Tuning a minibinder against a PqqD family protein

The target is a PqqD family protein from Propionibacterium, possibly a single domain of it. Its binding site is a surface of strands and their connecting loops, and the binder is a helical miniprotein of 69 residues.

Target sequence: MTVLSKNVAVTSTAEGTVLLDTVRGVYWHVNPTAVRVIEALDRGRTLEEVGADIARDTGADPDHVLRDCVRLLADLRKARLIRRIR

Starting binder: SVEEAVFRTLREYGGEYAELHIEALESLKERLRREAAGSEEAERRMEEEWARLLRRVLARADEQDRVIN

Structure prediction before any mutation:
Amino acid sequence: MTVLSKNVAVTSTAEGTVLLDTVRGVYWHVNPTAVRVIEALDRGRTLEEVGADIARDTGADPDHVLRDCVRLLADLRKARLIRRIR
Amino acid sequence: SVEEAVFRTLREYGGEYAELHIEALESLKERLRREAAGSEEAERRMEEEWARLLRRVLARADEQDRVIN
Repeated sequence: MTVLSKNVAVTSTAEGTVLLDTVRGVYWHVNPTAVRVIEALDRGRTLEEVGADIARDTGADPDHVLRDCVRLLADLRKARLIRRIR
Repeated sequence: SVEEAVFRTLREYGGEYAELHIEALESLKERLRREAAGSEEAERRMEEEWARLLRRVLARADEQDRVIN
């Protein structure tokens, strides 16, 4: 099940990734961590699983990373970029 | 052209990320061309959809510099 709405086009460049809502004509710039979270959810992983992986890879506090992931999903939903998740 | 006018407007209003957004539009156009290749009907439809997308982008040009971290 694809997390991003089907009307969202994704373009990645050296400076970052752009999510384009092709119905509304609105762009959103996201960082590589956001892309990593989106891709992990597309593969069926949980926020807890991908957050733990990010925290381990970066040496960051796991609780802080998980809160950031939750905020990321809330922002994506507010922007109408993701489909309904649970 | 309409496309050039849209890109100029994005540069004027798009702030720090204007060139990234233009690159994203160009990349999408290339993908749509590829998907439409081999059929005049598909190519015509792709061009109409592209023109409609550009009009939607132009209509929201002052809102284009959005970031999610």

Every structure and outcome here is a computed prediction, and none comes from an experiment. Each step mutates the incumbent, the best design so far, and is compared with it.

1. What does H21L do in the binder's second helix? It brings a predicted gain and is kept. The histidine lies against target Val18 and Tyr27; leucine retains Tyr27, and binder Asp65 gains a hydrogen bond to that tyrosine. A nonpolar side chain probably suits this hydrophobic patch better.

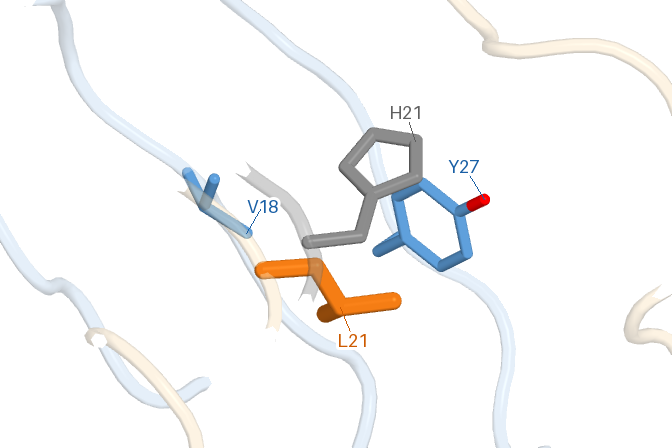
H21L beside target Val18 and Tyr27, with the old side chain gray, the new one orange and target residues blue. Only one of the repeated predictions is pictured each time, with dashes for its possible hydrogen bonds; only those that persist from model to model count as bonds in the text.

2. Does reversing a charge with E49R, in the third helix, matter? Predicted binding is improved, so the arginine stays. Neither side chain touches the target steadily, which suggests an indirect effect. Among other shifts, binder Leu28 moves from target Ala9 to Thr22 and binder Val57 meets target Tyr27, but the contacts offer no clear cause.

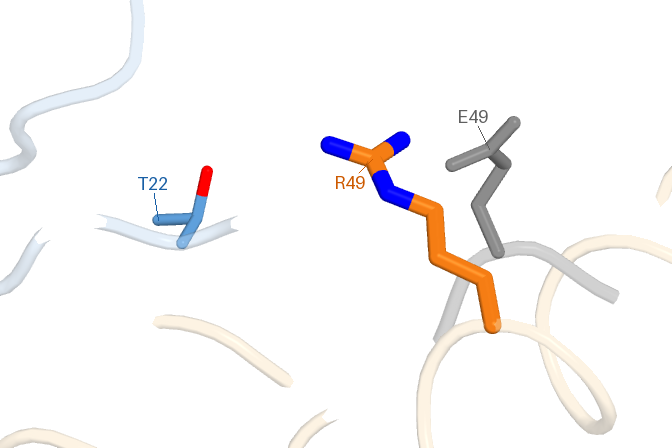
E49R, shown with target Thr22.

3. How do Y17F, L20V and D65P fare together? The trio is predicted to be helpful and joins the incumbent. Binder Phe17 rests on target His29 as the tyrosine did, so the hydroxyl seems dispensable. Binder Val20 keeps target Val18 but trades Thr13, Gly16 and His29 for Glu15. Position 65, in the binder's tail loop, has no steady contact before or after. No single mutation can take the credit.

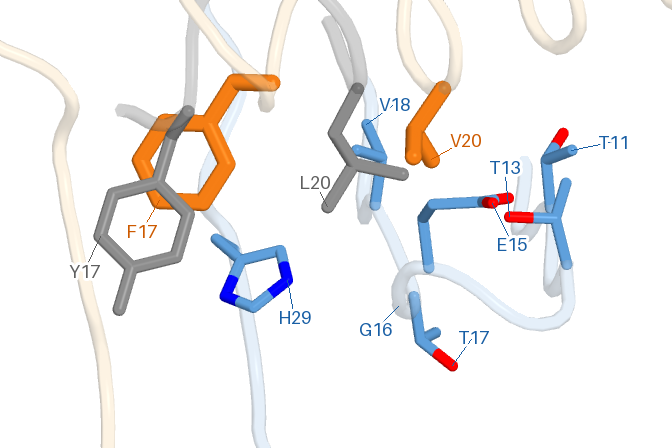
L20V and Y17F among target Thr13, Glu15, Val18 and His29.

4. What about R60Y in the third helix with I68W in the tail? This is a predicted gain, and both carry forward. Where binder Arg60 reached only target Val26, tyrosine also lies against Tyr27 and hydrogen-bonds to its backbone. Meanwhile the tail loses its backbone bonds to target His29, and binder Trp68 merely grazes the target where isoleucine nestled against Trp28, Asp75 and Leu76. The contacts point toward position 60, though this step cannot separate the two.

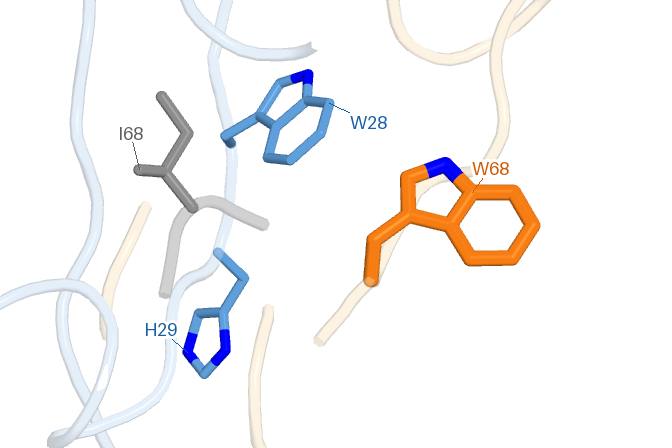
I68W near target Trp28 and His29, with the old binder laid onto the new pose.

5. What follows from L10A in the first helix, with L21T and L25I in the second? A large predicted loss follows, and the incumbent stands. Binder Ala10 gives up a faint touch on target Tyr27, and binder Ile25 loses target Leu20. Binder Thr21 keeps target Tyr27 and hydrogen-bonds to His29 but leaves Val18. The new polar bond probably cannot repay the lost hydrophobic packing.

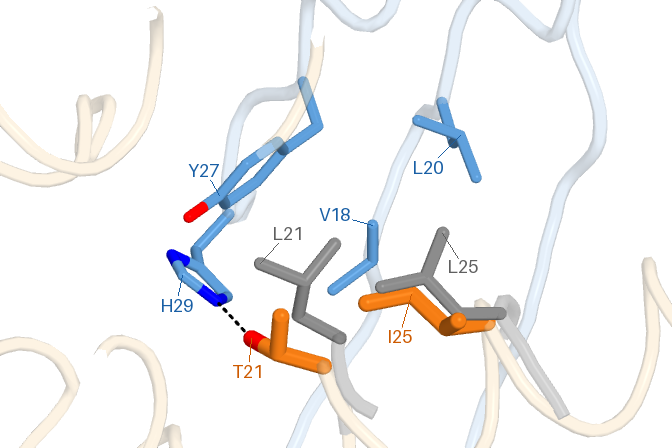
L21T and L25I facing target Val18, Leu20, Tyr27 and His29.

6. And if the mutations are R56N, A61H and W68S? They are predicted to be harmless, but bring no gain and are not kept. Like arginine, binder Asn56 bonds to the backbone of target Val23 and touches Arg24. Binder position 61 still only brushes target Tyr27, and serine at 68 sheds contacts that were already marginal.

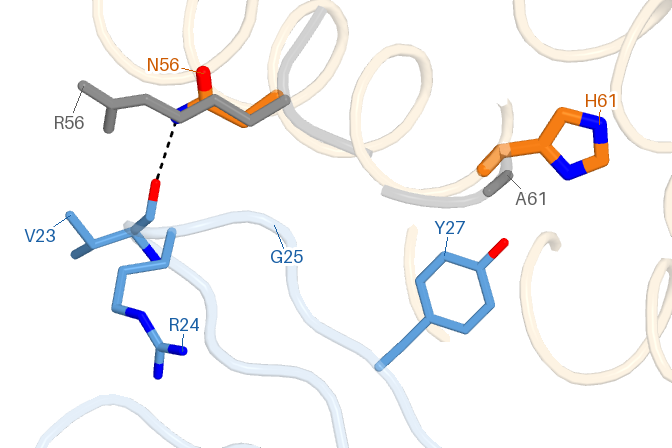
R56N and A61H near target Val23, Arg24, Gly25 and Tyr27.

7. What happens when Y60R alone restores the starting residue? Predicted binding is reduced, so tyrosine remains. Arginine keeps target Val26 but loses both the packing and the backbone bond at Tyr27, and new contacts from binder Trp68 to target Ala34 and Leu72 do not compensate. This isolates the advantage of tyrosine over arginine that step 4 suggests.

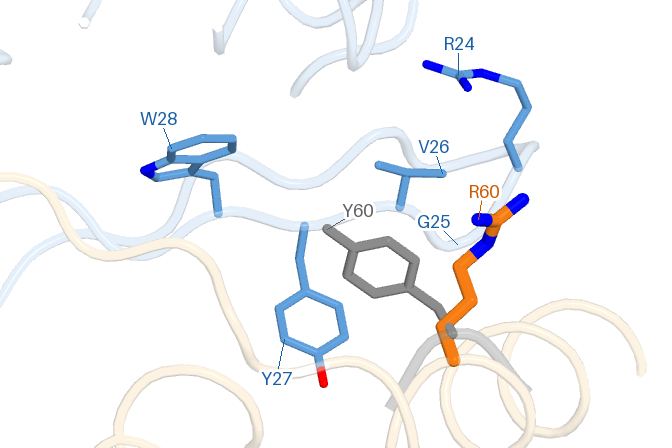
Y60R beside target Val26, Tyr27 and Trp28.

8. How does E23K, in the second helix, combine with W68I? Predicted binding is unchanged, and so is the incumbent. Binder Lys23 keeps the glutamate's contact with target Thr13 and adds Thr11, while binder Ile68 finds no steady partner. These uncharged threonines may care little which charge lies beside them.

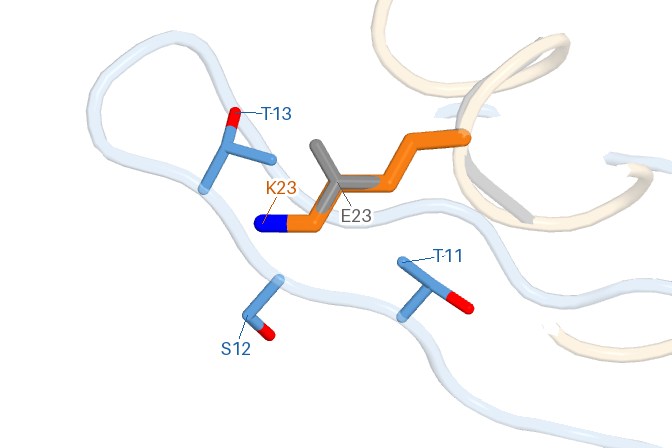
E23K alongside target Thr11, Ser12 and Thr13.

9. Where does Y60S lead? The mutation is predicted to be harmless, though it is not adopted. Serine loses target Val26 but still touches Tyr27 and finds a backbone bond at Gly25, while the binder's tail regains its backbone pairing with target His29. These replacements may offset the missing ring.

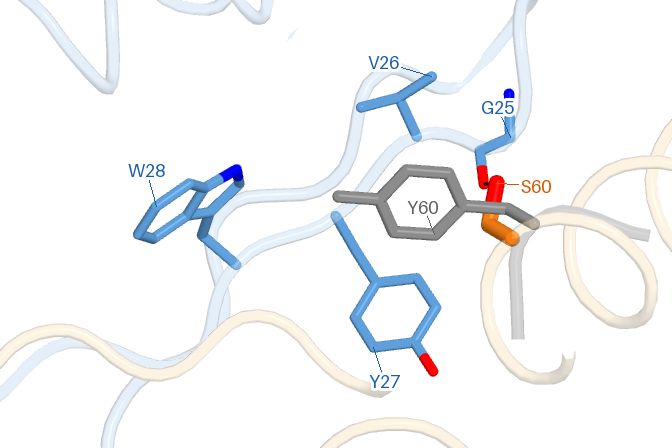
Y60S with target Gly25, Val26, Tyr27 and Trp28.

10. What comes of A24I, L25Y and R56Q? The set is predicted to be very harmful and is dropped. In the incumbent, binder Ala24 and Leu25 meet target Thr11 and Leu20 respectively, and binder Arg56 bonds to the target's Val23 backbone. The variant cannot be placed reliably, so crowding by the two enlarged side chains is only a guess.

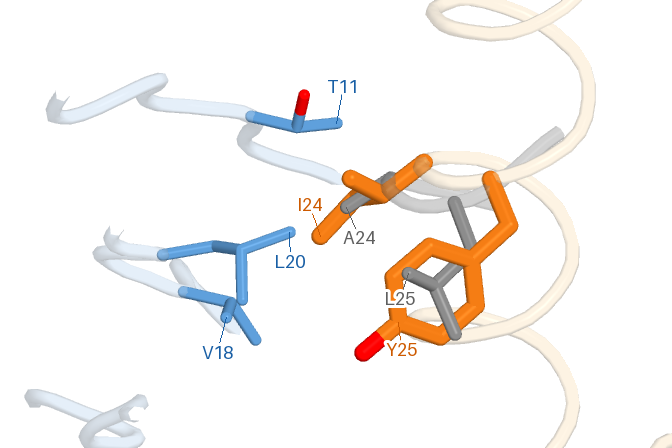
A24I and L25Y with target Thr11, Val18 and Leu20.

11. How does the design respond to A24G, A61L and R66L? Predicted binding is sharply reduced, and none is retained. Beforehand, binder Ala24 touches target Thr11, while binder Ala61 and Arg66 skim target Tyr27; afterward there is no trustworthy arrangement to inspect. Glycine may loosen the helix, or leucine may need too much room.

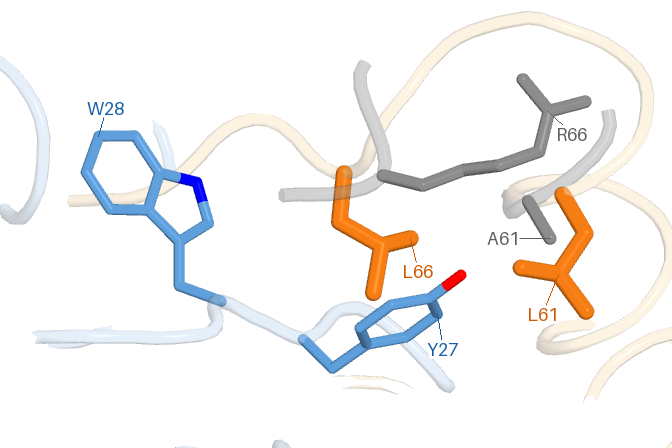
R66L and A61L near target Tyr27 and Trp28, with the variant laid onto the earlier design's pose.

12. What do F17D and L21Y do to the second helix's fit? They give a large predicted loss and are discarded. Binder Asp17 adds a hydrogen bond to target His29, and binder Tyr21 reaches that histidine as well as Val18 and Tyr27. Yet binder Val20 loses target Thr17 and Val18, and binder Leu25 loses target Leu20. Added charge and bulk plausibly disturb the neighboring hydrophobic fit.

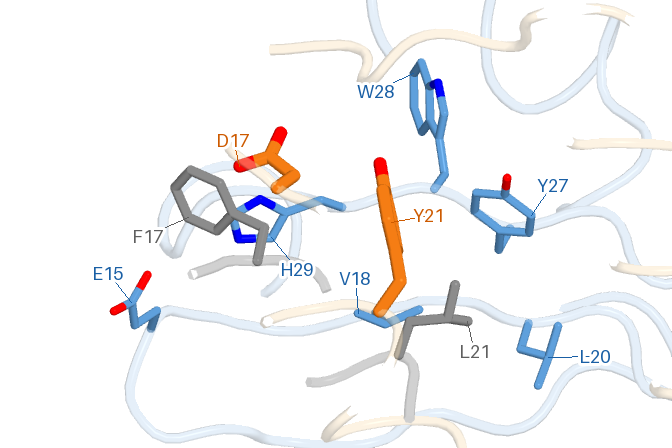
L21Y and F17D around target Val18, Leu20, Tyr27 and His29.

13. What of L28T in the second helix, with V67F and W68I in the tail? Predicted binding is improved, and all three enter the incumbent. Binder Thr28 touches target Thr22 as leucine did, while the two tail positions lose their faint contacts around target His29. The contacts do not explain the gain, and it belongs to the group.

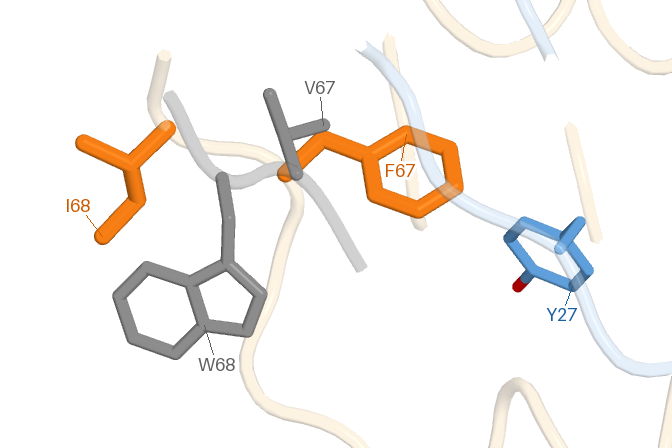
W68I and V67F with target Tyr27, the old binder laid onto the new pose.

14. What does E23K do by itself on this incumbent? It leaves predicted binding essentially unchanged, and glutamate stays. Either side chain lies against target Thr11, again suggesting that the sign of the charge matters little here.

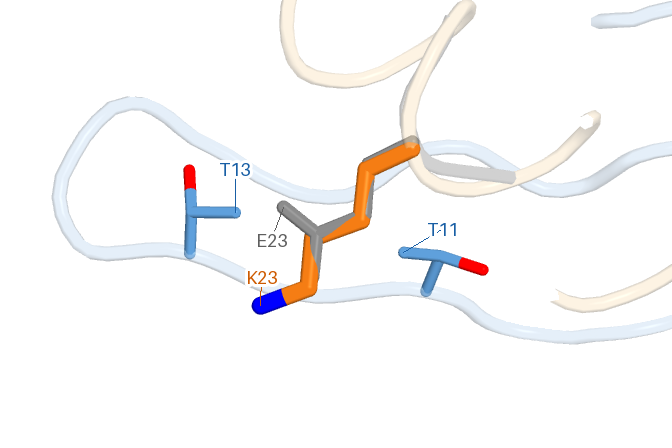
E23K next to target Thr11 and Thr13.

15. How do the aromatic replacements L21F, R56Y and Y60F turn out? Together they are predicted to be very harmful and are rejected. The incumbent uses Leu21 against target Tyr27, Arg56 to bond to the target's Val23 backbone, and Tyr60 to bond to target Tyr27 and Trp28. Phenylalanine lacks the hydroxyl for such bonds, and the other rings may crowd the site, but without a dependable model of the complex the cause stays open.

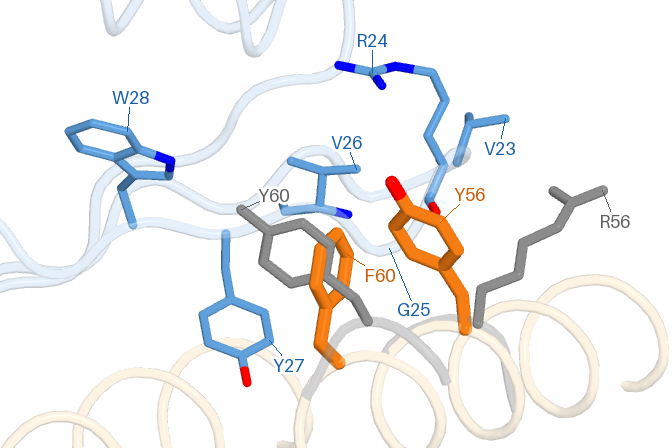
Y60F and R56Y along target Val23 through Trp28, with the variant laid onto the earlier design's pose.

16. What is the effect of Y60W? It is predicted to be harmless but no better, so the incumbent holds. Tryptophan preserves the contacts with target Val26 and Tyr27 and the bond to the Tyr27 backbone. It loses the hydrogen bond to target Trp28, which therefore appears dispensable.

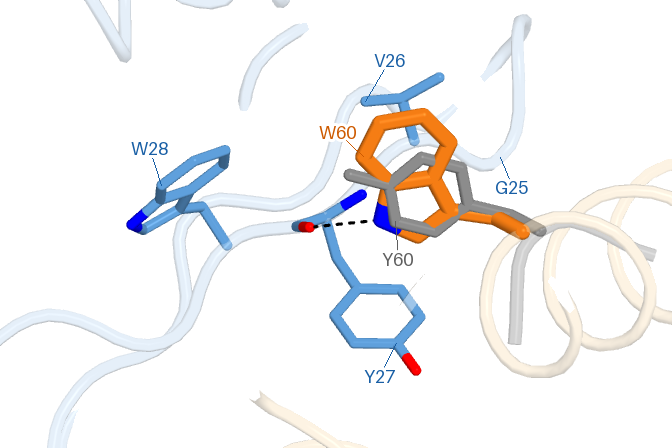
Y60W against target Gly25, Val26, Tyr27 and Trp28.

The best design overall comes from step 13. It carries Y17F, L20V, H21L, L28T, E49R, R60Y, D65P and V67F, with position 68 back at isoleucine. Its predicted binding is greatly improved over the start, and its interface is modelled with confidence.

Final binder: SVEEAVFRTLREYGGEFAEVLIEALESTKERLRREAAGSEEAERRMEERWARLLRRVLAYADEQPRFIN

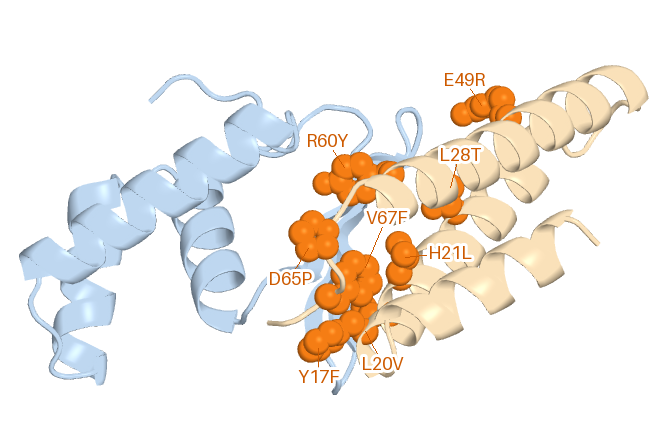
The final complex, with the target pale blue, the binder pale orange and side chains that differ from the start as orange spheres.

What, then, does this target want? The predictions favor a largely nonpolar face on the binder's second helix: Phe17 on target His29, Val20 against the stretch from target Thr13 to Val18, Leu21 on target Tyr27, Ala24 on target Thr11 and Leu25 on target Leu20. Of these, leucine over histidine at 21 has the most direct support.

On the third helix, binder Val57 and Ala61 lie against target Tyr27, and the predictions favor a residue at 60 that both touches that tyrosine and hydrogen-bonds to the nearby backbone. Tyrosine, tryptophan and serine all serve, whereas arginine does less well. At binder position 56, arginine or asparagine can bond to the target's Val23 backbone. Arginine is favored over glutamate at 49 for unclear reasons, while positions 23 and 68 tolerate change.

The predictions disfavor combinations that trade the second helix's hydrophobic packing for polar bonds, replace binder Ala24, or put aromatic rings at binder positions 21, 25 and 56. Because those mutations arrive in groups, each is a reason for caution rather than an established cause.